Editing a minibinder against an Hpt domain-containing protein

The target was an Hpt (histidine phosphotransfer) domain-containing protein from Paraburkholderia, possibly just one domain of it. Its site lay mostly on helices and mixed hydrophobic surface with charged side chains.

Target sequence: MRNDLDRLGNLQSEGDFDDLRPLLHRLSGALGLVGAHSLMDALRRVPTTRSEHTCRLIDALAARMRALIEQLEGGRDEHRSARP

Starting minibinder, with 94 residues and four helices: SSLSPEEIKELIKITKDRIKFYKKNIKYHAYLGYKSKGGKGDPKLAKKYIEEAKKLVKKYVKNYKILKKLEKNPGDEKLLKQHKQVAFEILMML

Computed backbone of the complex, before any changes:
């Protein structure tokens, strides 16, 4: 997941929103498998508009996904969800 | 904690949809960095993503098989552990 998150940041900084949705779709499926349903649903609802609001939303979701990675790597309780 | 029958059905649906999608579009999904603006890309990177997509499909198929067994025996803690491990591996491959 770290590689996809790094690419997500690069696509935003380059303004390449055409590749953004396939990457979010890829992430959402895997999040559903680990039980992160709130994150999965949030990723599916990211707007298609290129705006500062969309960028801030993606940044917030990326931070939540990084926190989830740390929790999953540090914990032994794999049923844990990153849902606030 | 255990998965409900409804949760197992949803996971099966997600997994099947991903297997179908990746098999149909393996080059296109592996190609997140290949097709840039103006058609320029890195063919070495595209090859890497294609091989990674093939590995992901294999992991999704493995997860599907575990989930089908869980559907028949939802209380099986060994199968639940196997599913969680494969799901974690899929997530970390991204």
């Amino acid at each position: 997941m770290r590689n996809d998150l790094d690419r997500l940041g690069n696509l935003q900084s380059e303004g390449d929103f055409d590749d953004l949705r396939p990457l979010l779709h890829r992430l959402s499926g895997a999040l559903g498998l680990v039980g992160a349903h709130s994150l999965m649903d949030a990723l599916r609802r990211v707007p298609t508009t290129r705006s500062e609001h969309t960028c801030r939303l993606i940044d917030a979701l990326a931070a939540r996904m990084r926190a989830l990675i740390e929790q999953l790597e540090g914990g032994r309780d794999e049923h844990r969800s990153a849902r606030p | 904690s255990s998965l409900s029958p409804e949760e197992i059905k949803e996971l099966i649906k997600i997994t099947k949809d991903r297997i179908k999608f990746y098999k149909k579009n393996i080059k296109y999904h592996a190609y997140l960095g290949y097709k840039s603006k103006g058609g320029k890309g890195d063919p070495k990177l595209a090859k890497k993503y294609i091989e990674e997509a093939k590995k992901l499909v294999k992991k999704y198929v493995k997860n599907y098989k575990i989930l089908k067994k869980l559907e028949k025996n939802p209380g099986d803690e060994k199968l639940l552990k196997q599913h969680k491990q494969v799901a974690f591996e899929i997530l970390m491959m991204l």

All structures and binding changes described here were computed by a model assessing predicted interfaces, not measured. Each round edited the best design so far, called the parent.

1. R18V replaced an arginine in binder helix 1 that hydrogen-bonded to target His25 and lay against it. In this binder, the edit did not appreciably alter predicted binding, and the parent stayed. Valine only grazed target Gly29, but binder Phe21 and Lys35 gained contacts with target Pro22 and Leu11, respectively, perhaps compensating.

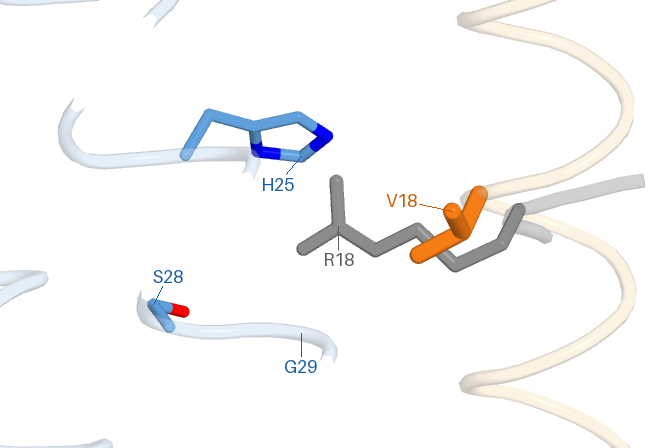
R18V is shown with the old side chain in gray, the new one in orange, and target His25, Ser28 and Gly29 in blue. In every panel, a dashed line is a polar contact in that particular model; the text counts only contacts that most of the models share.

2. S1T/L11K/L56K/L94S changed a noncontacting serine and three binder leucines. Leu11 touched target Leu33, Leu56 brushed target Arg26, and the terminal Leu94 lay against target Asp4, Arg26 and Leu27. The change seemed to hurt predicted binding and was dropped. The pose shifted, binder Lys11 hydrogen-bonded to target Leu33's backbone, and binder Ser94 made only a backbone bond to target Met1. Lost hydrophobic packing was a plausible cause, though no edit was isolated.

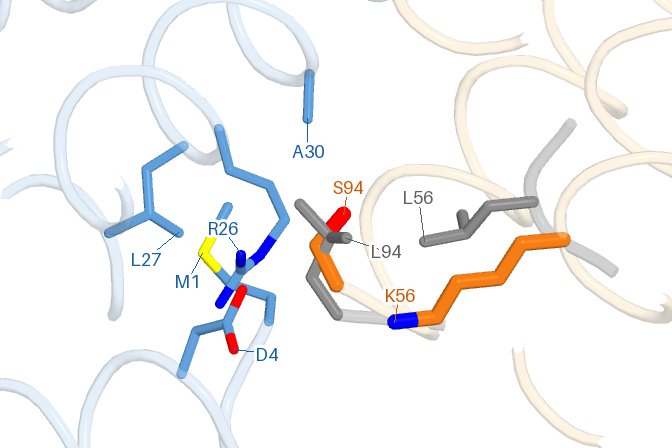
L94S and L56K are shown with target Met1, Asp4, Arg26, Leu27 and Ala30.

3. F21Q/K84Q replaced a helix 1 ring resting on target His25 and a helix 4 lysine touching target Glu78. Predicted binding under these edits was improved, and this design became the parent. Neither glutamine made a lasting target contact, so the contacts did not explain the gain or assign it to either edit.

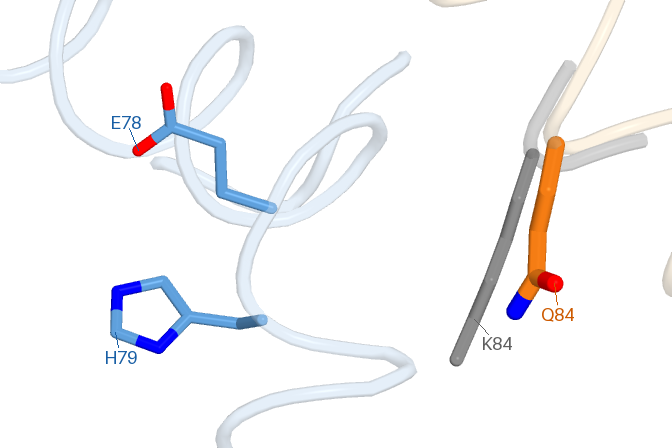
K84Q is shown with target Glu78 and His79.

4. S36A/L94Q changed a loop serine touching target Arg7 and the terminal leucine, which combined its packing with a backbone hydrogen bond to target Asp4. In this binder, the pair sharply reduced predicted binding and was discarded. The binder could not be placed reliably. Polar glutamine may have suited the surface around target Leu27 poorly, though this round did not separate the edits.

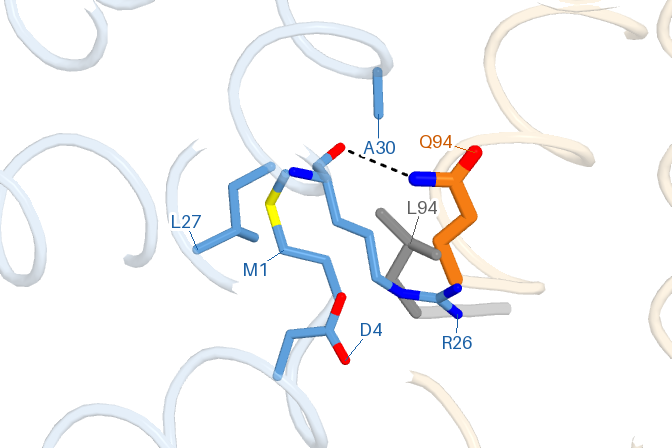
L94Q is shown with target Met1, Asp4, Arg26, Leu27 and Ala30.

5. R18E/L94D put acids in place of binder Arg18, then contacting target His25 and Arg26, and binder Leu94, still against target Asp4, Arg26 and Leu27. The change seemed to hurt predicted binding badly and was rejected. No dependable complex emerged. Burying a carboxylate near target Leu27 and the like-charged Asp4 could have been costly, as could the charge reversal in helix 1.

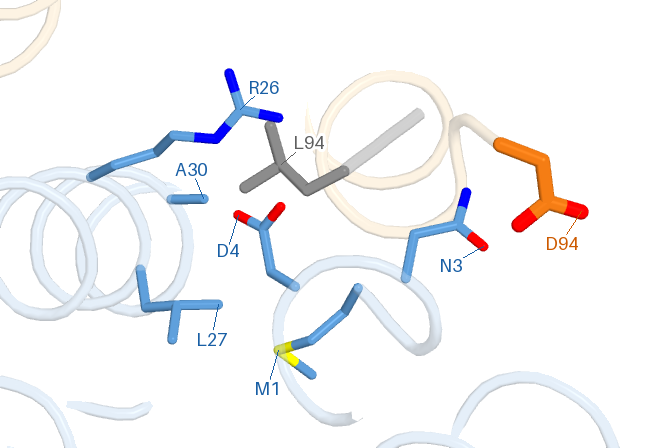
L94D is laid onto the parent's pose, with target Asp4, Arg26 and Leu27 among the residues drawn.

6. F88K/M92K altered helix 4, where Phe88 met target Leu72 and Arg76, and Met92 met target Ile69 and Glu73. Modelled binding was severely impaired, so the parent stood. The lysines only skimmed target Leu72 and Met1, respectively, and binder Gln85 lost its hydrogen bond to target Arg76. Charged side chains probably made poor covers for this hydrophobic patch.

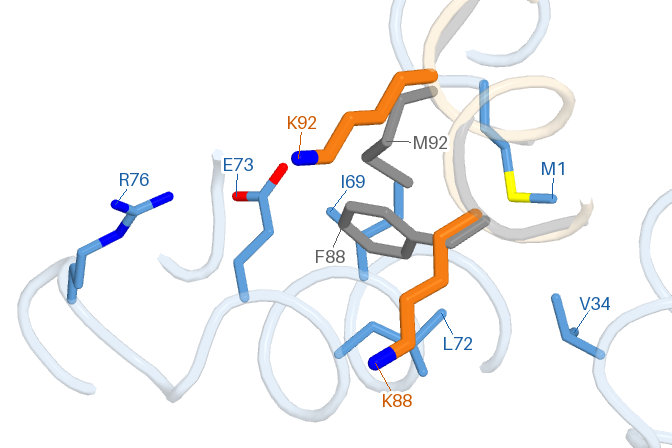
F88K/M92K is shown with target Met1, Val34, Ile69, Leu72, Glu73 and Arg76.

7. Y28M replaced a helix 2 tyrosine that hydrogen-bonded to target Asp19 and rested on target Pro22. In this binder, the edit reduced predicted binding and was not kept. Methionine held neither contact. Tyrosine likely suited the spot because it offered both a hydroxyl for the carboxylate and a flat ring for the proline.

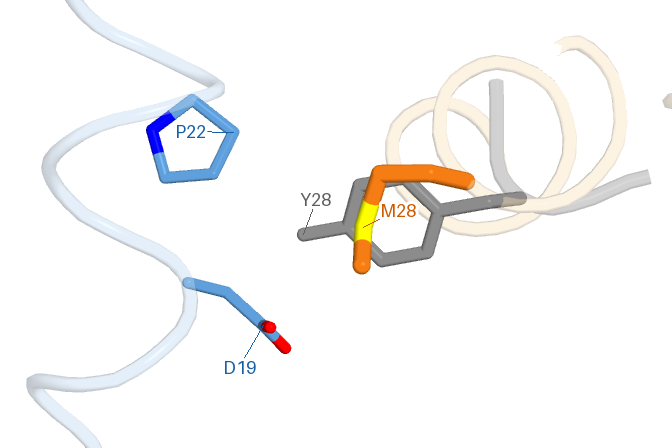
Y28M is shown with target Asp19 and Pro22.

8. I14A/F88Y shortened a helix 1 isoleucine covering target Gly29, Gly32 and Leu33, and added a hydroxyl to the ring beside target Leu72 and Arg76. The change seemed to hurt in the prediction and was dropped. Binder Tyr88 kept both partners, whereas Ala14 lost touch with the target. Glycines leave room on a helix for a bulky partner, making the truncation the likelier cause, though it was not tested alone.

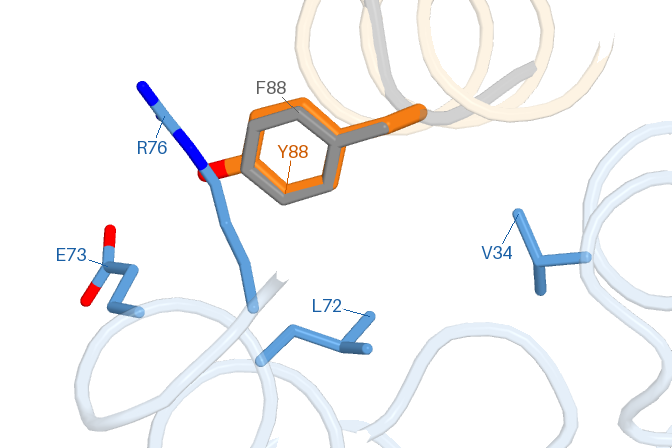
F88Y is shown with target Val34, Leu72, Glu73 and Arg76.

9. L32Q changed a helix 2 leucine that only brushed target Asp19 in the parent. Predicted binding was roughly preserved, and the edit was not adopted. Glutamine hydrogen-bonded to target Arg7 and leaned on target Arg26, but binder Tyr28 lost its bond to target Asp19. The gains and the loss may have cancelled.

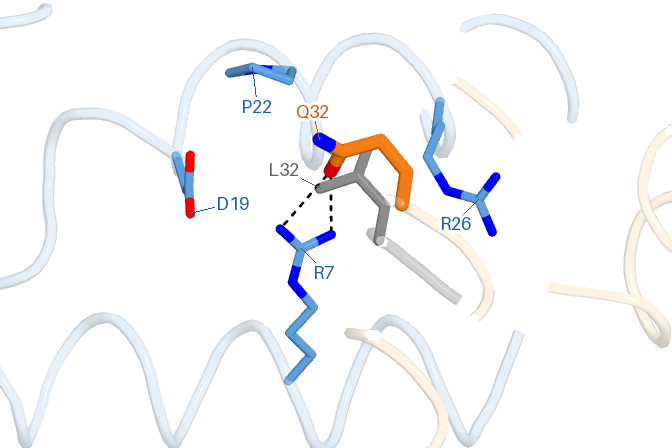
L32Q is shown with target Arg7, Asp19, Pro22 and Arg26.

10. L56M replaced the helix 3 leucine that grazed target Arg26. In this binder, the edit reduced computed binding and was set aside. Methionine made no persistent target contact. Binder Glu10 gained a salt bridge to target Arg44, but binder Ile14 lost target Gly32 and binder Tyr28 lost its bond to target Asp19. Leucine may have helped indirectly, by positioning the binder's helices.

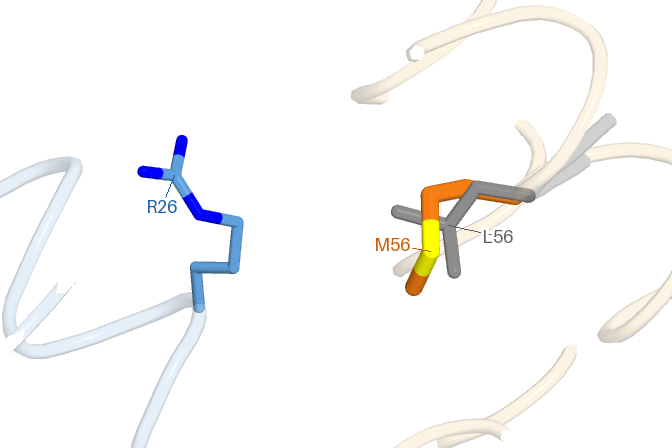
L56M is shown with target Arg26.

11. Y60M exchanged a helix 3 tyrosine lying against target Leu33 for a flexible side chain. The change seemed to hurt predicted binding greatly, and the parent remained. The model found no convincing bound arrangement. Hydrophobic character alone was apparently insufficient, and the broad, rigid ring may have helped shape the seat for target Leu33.

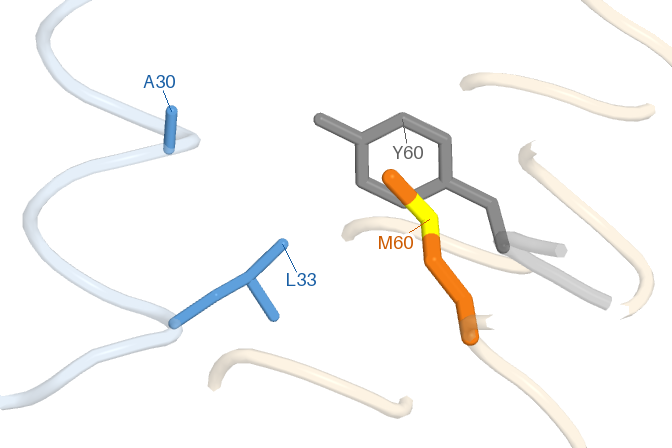
Y60M is shown with target Ala30 and Leu33.

12. Y22D/A87M changed a helix 1 tyrosine just reaching target Arg26 and a helix 4 alanine against target Leu33. Predicted binding under the pair was severely impaired, and neither edit was kept. The binder's placement became uncertain. Methionine may have crowded target Leu33, but the new aspartate could also have been responsible.

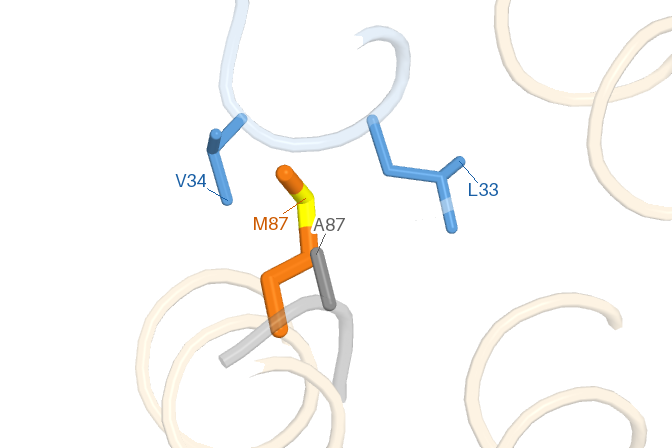
A87M is shown with target Leu33 and Val34.

13. Y22G removed that same tyrosine side chain, with its glancing contact to target Arg26. In this binder, the edit boosted predicted binding, giving a new parent. Glycine made no lasting target contact, but binder Glu10 formed a salt bridge with target Arg44, and binder His83 hydrogen-bonded to target Leu33's backbone. Binder Ile14, Tyr28 and Ile90 gave up contacts, so any benefit probably came from the interface resettling.

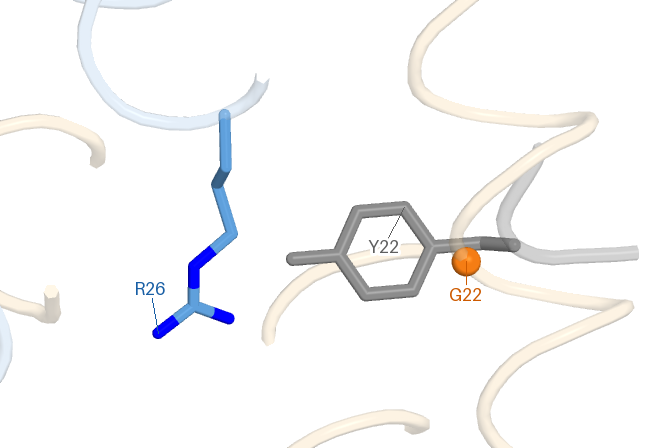
Y22G is shown with target Arg26.

14. E10N/F88I replaced the glutamate paired with target Arg44 and the ring on target Leu72 and Arg76. The change seemed to do little to predicted binding, so the parent stayed. The salt bridge vanished and isoleucine made only light contacts, while binder Met92 reached target Leu72 and binder Leu94 regained target Leu27. Neighbouring hydrophobic residues may have made up for the smaller side chain.

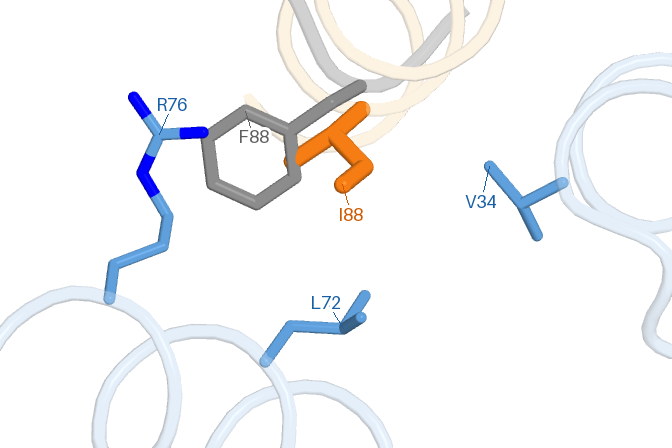
F88I is shown with target Val34, Leu72 and Arg76.

15. L56Y put a large ring in place of the leucine skimming target Arg26. Computed binding was greatly impaired, and the edit was rejected. With no trustworthy pose, contacts offered no explanation. Together with the methionine result, this suggested that the position favored leucine's particular size and shape.

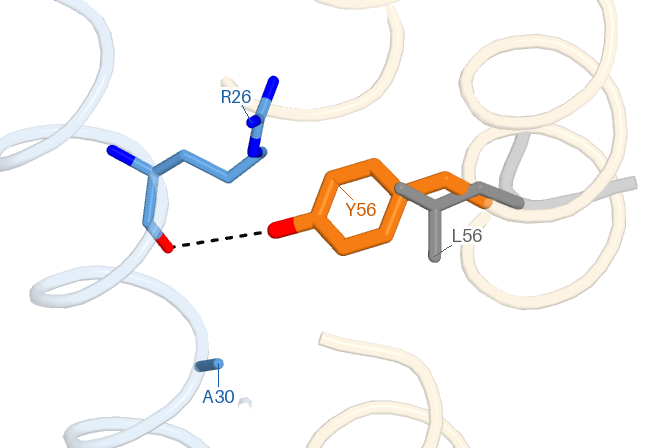
L56Y is shown with target Arg26 and Ala30.

16. S36A changed the loop serine, which by then had no regular target contact. In this binder, the edit left predicted binding about the same and was not retained. Alanine also stayed clear of the target. This pointed to L94Q as the likely problem in round 4, although the parents differed.

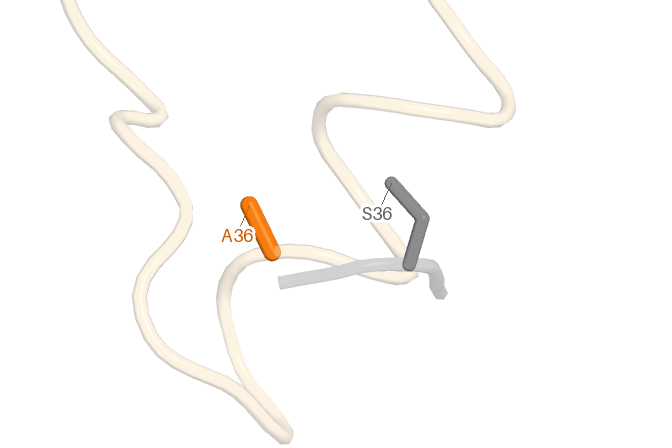
S36A is shown with the old binder laid onto the new pose and no target residue close enough to draw.

17. Q21F/G22Y/S36A/A53M restored both helix 1 rings, repeated the loop edit and enlarged a helix 3 alanine. None of the outgoing residues touched the target consistently. The change seemed to help predicted binding, and this design became the parent. Binder Phe21 covered target Pro22, His25 and Arg26, while binder Tyr22 lay against that arginine and Met53 grazed it. Binder Arg18 gained hydrogen bonds to target Ser28 and the His25 backbone, though binder Glu10 lost its salt bridge. Enclosing target Arg26 with rings may have helped, but each ring had been removed in an earlier improvement, so context apparently mattered and no single edit could be credited.

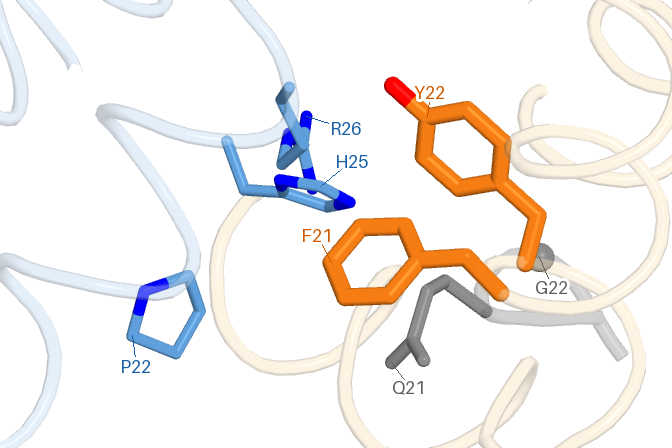
Q21F and G22Y are shown with target Pro22, His25 and Arg26.

18. Y28V put a short, branched side chain where tyrosine hydrogen-bonded to target Asp19 and covered target Pro22. Predicted binding was severely impaired, and the parent was kept. Valine held neither partner. Binder Phe21 also lost target Pro22 and Arg26, and binder His29 lost its backbone bond to that arginine, suggesting that the tyrosine supported neighbouring contacts too.

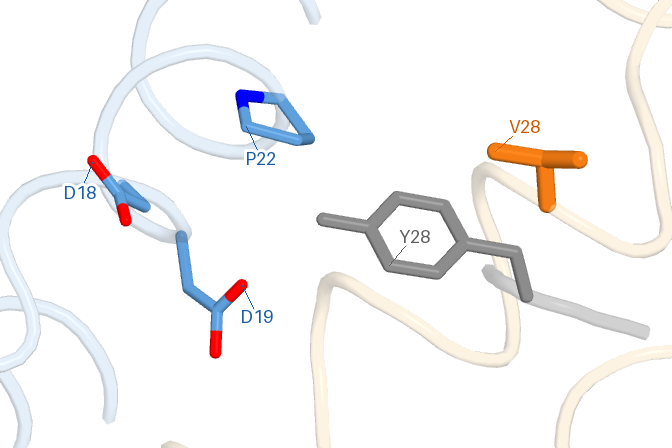
Y28V is shown with target Asp18, Asp19 and Pro22.

The best design came from round 17. It differed from the start only by S36A/A53M/K84Q, yet its predicted binding was far better, and its interface was modelled with confidence.

Final sequence: SSLSPEEIKELIKITKDRIKFYKKNIKYHAYLGYKAKGGKGDPKLAKKYIEEMKKLVKKYVKNYKILKKLEKNPGDEKLLKQHQQVAFEILMML

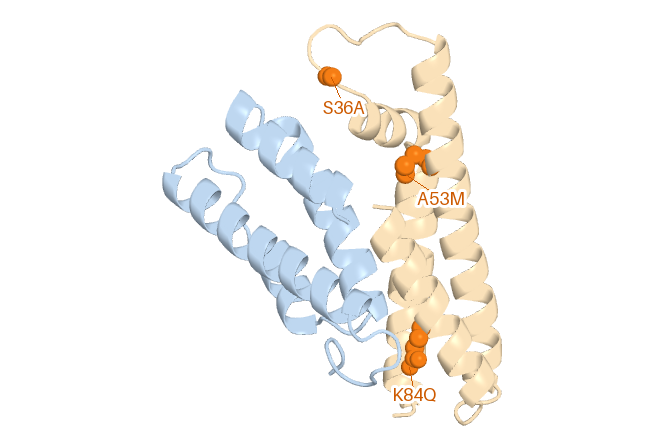
The final complex is shown with the target in pale blue, the binder in pale orange and side chains differing from the start as orange spheres.

The predictions favored a close hydrophobic fit around target Gly29, Gly32 and Leu33, supplied by binder Leu11, Ile14, Tyr60, Ala87 and Ile90. The ring of Tyr60 had direct support, while bulk at position 14 and a small residue at 87 were inferred from combined edits. Combined edits also favored hydrophobic side chains at binder positions 88 and 92, facing target Leu72 and Ile69, and leucine at 94, facing target Leu27.

On the more polar part of the site, the clearest preference was for binder Tyr28, spanning target Asp19 and Pro22. Rings at binder positions 21 and 22 suited target Arg26 in the final context, and binder Leu56 mattered despite scant contact. Binder positions 10, 18, 32 and 36 each tolerated a substitution. The predictions argued against removing the rings at binder positions 28 and 60, reshaping Leu56, or placing polar or charged side chains at the binder's hydrophobic C-terminal contacts.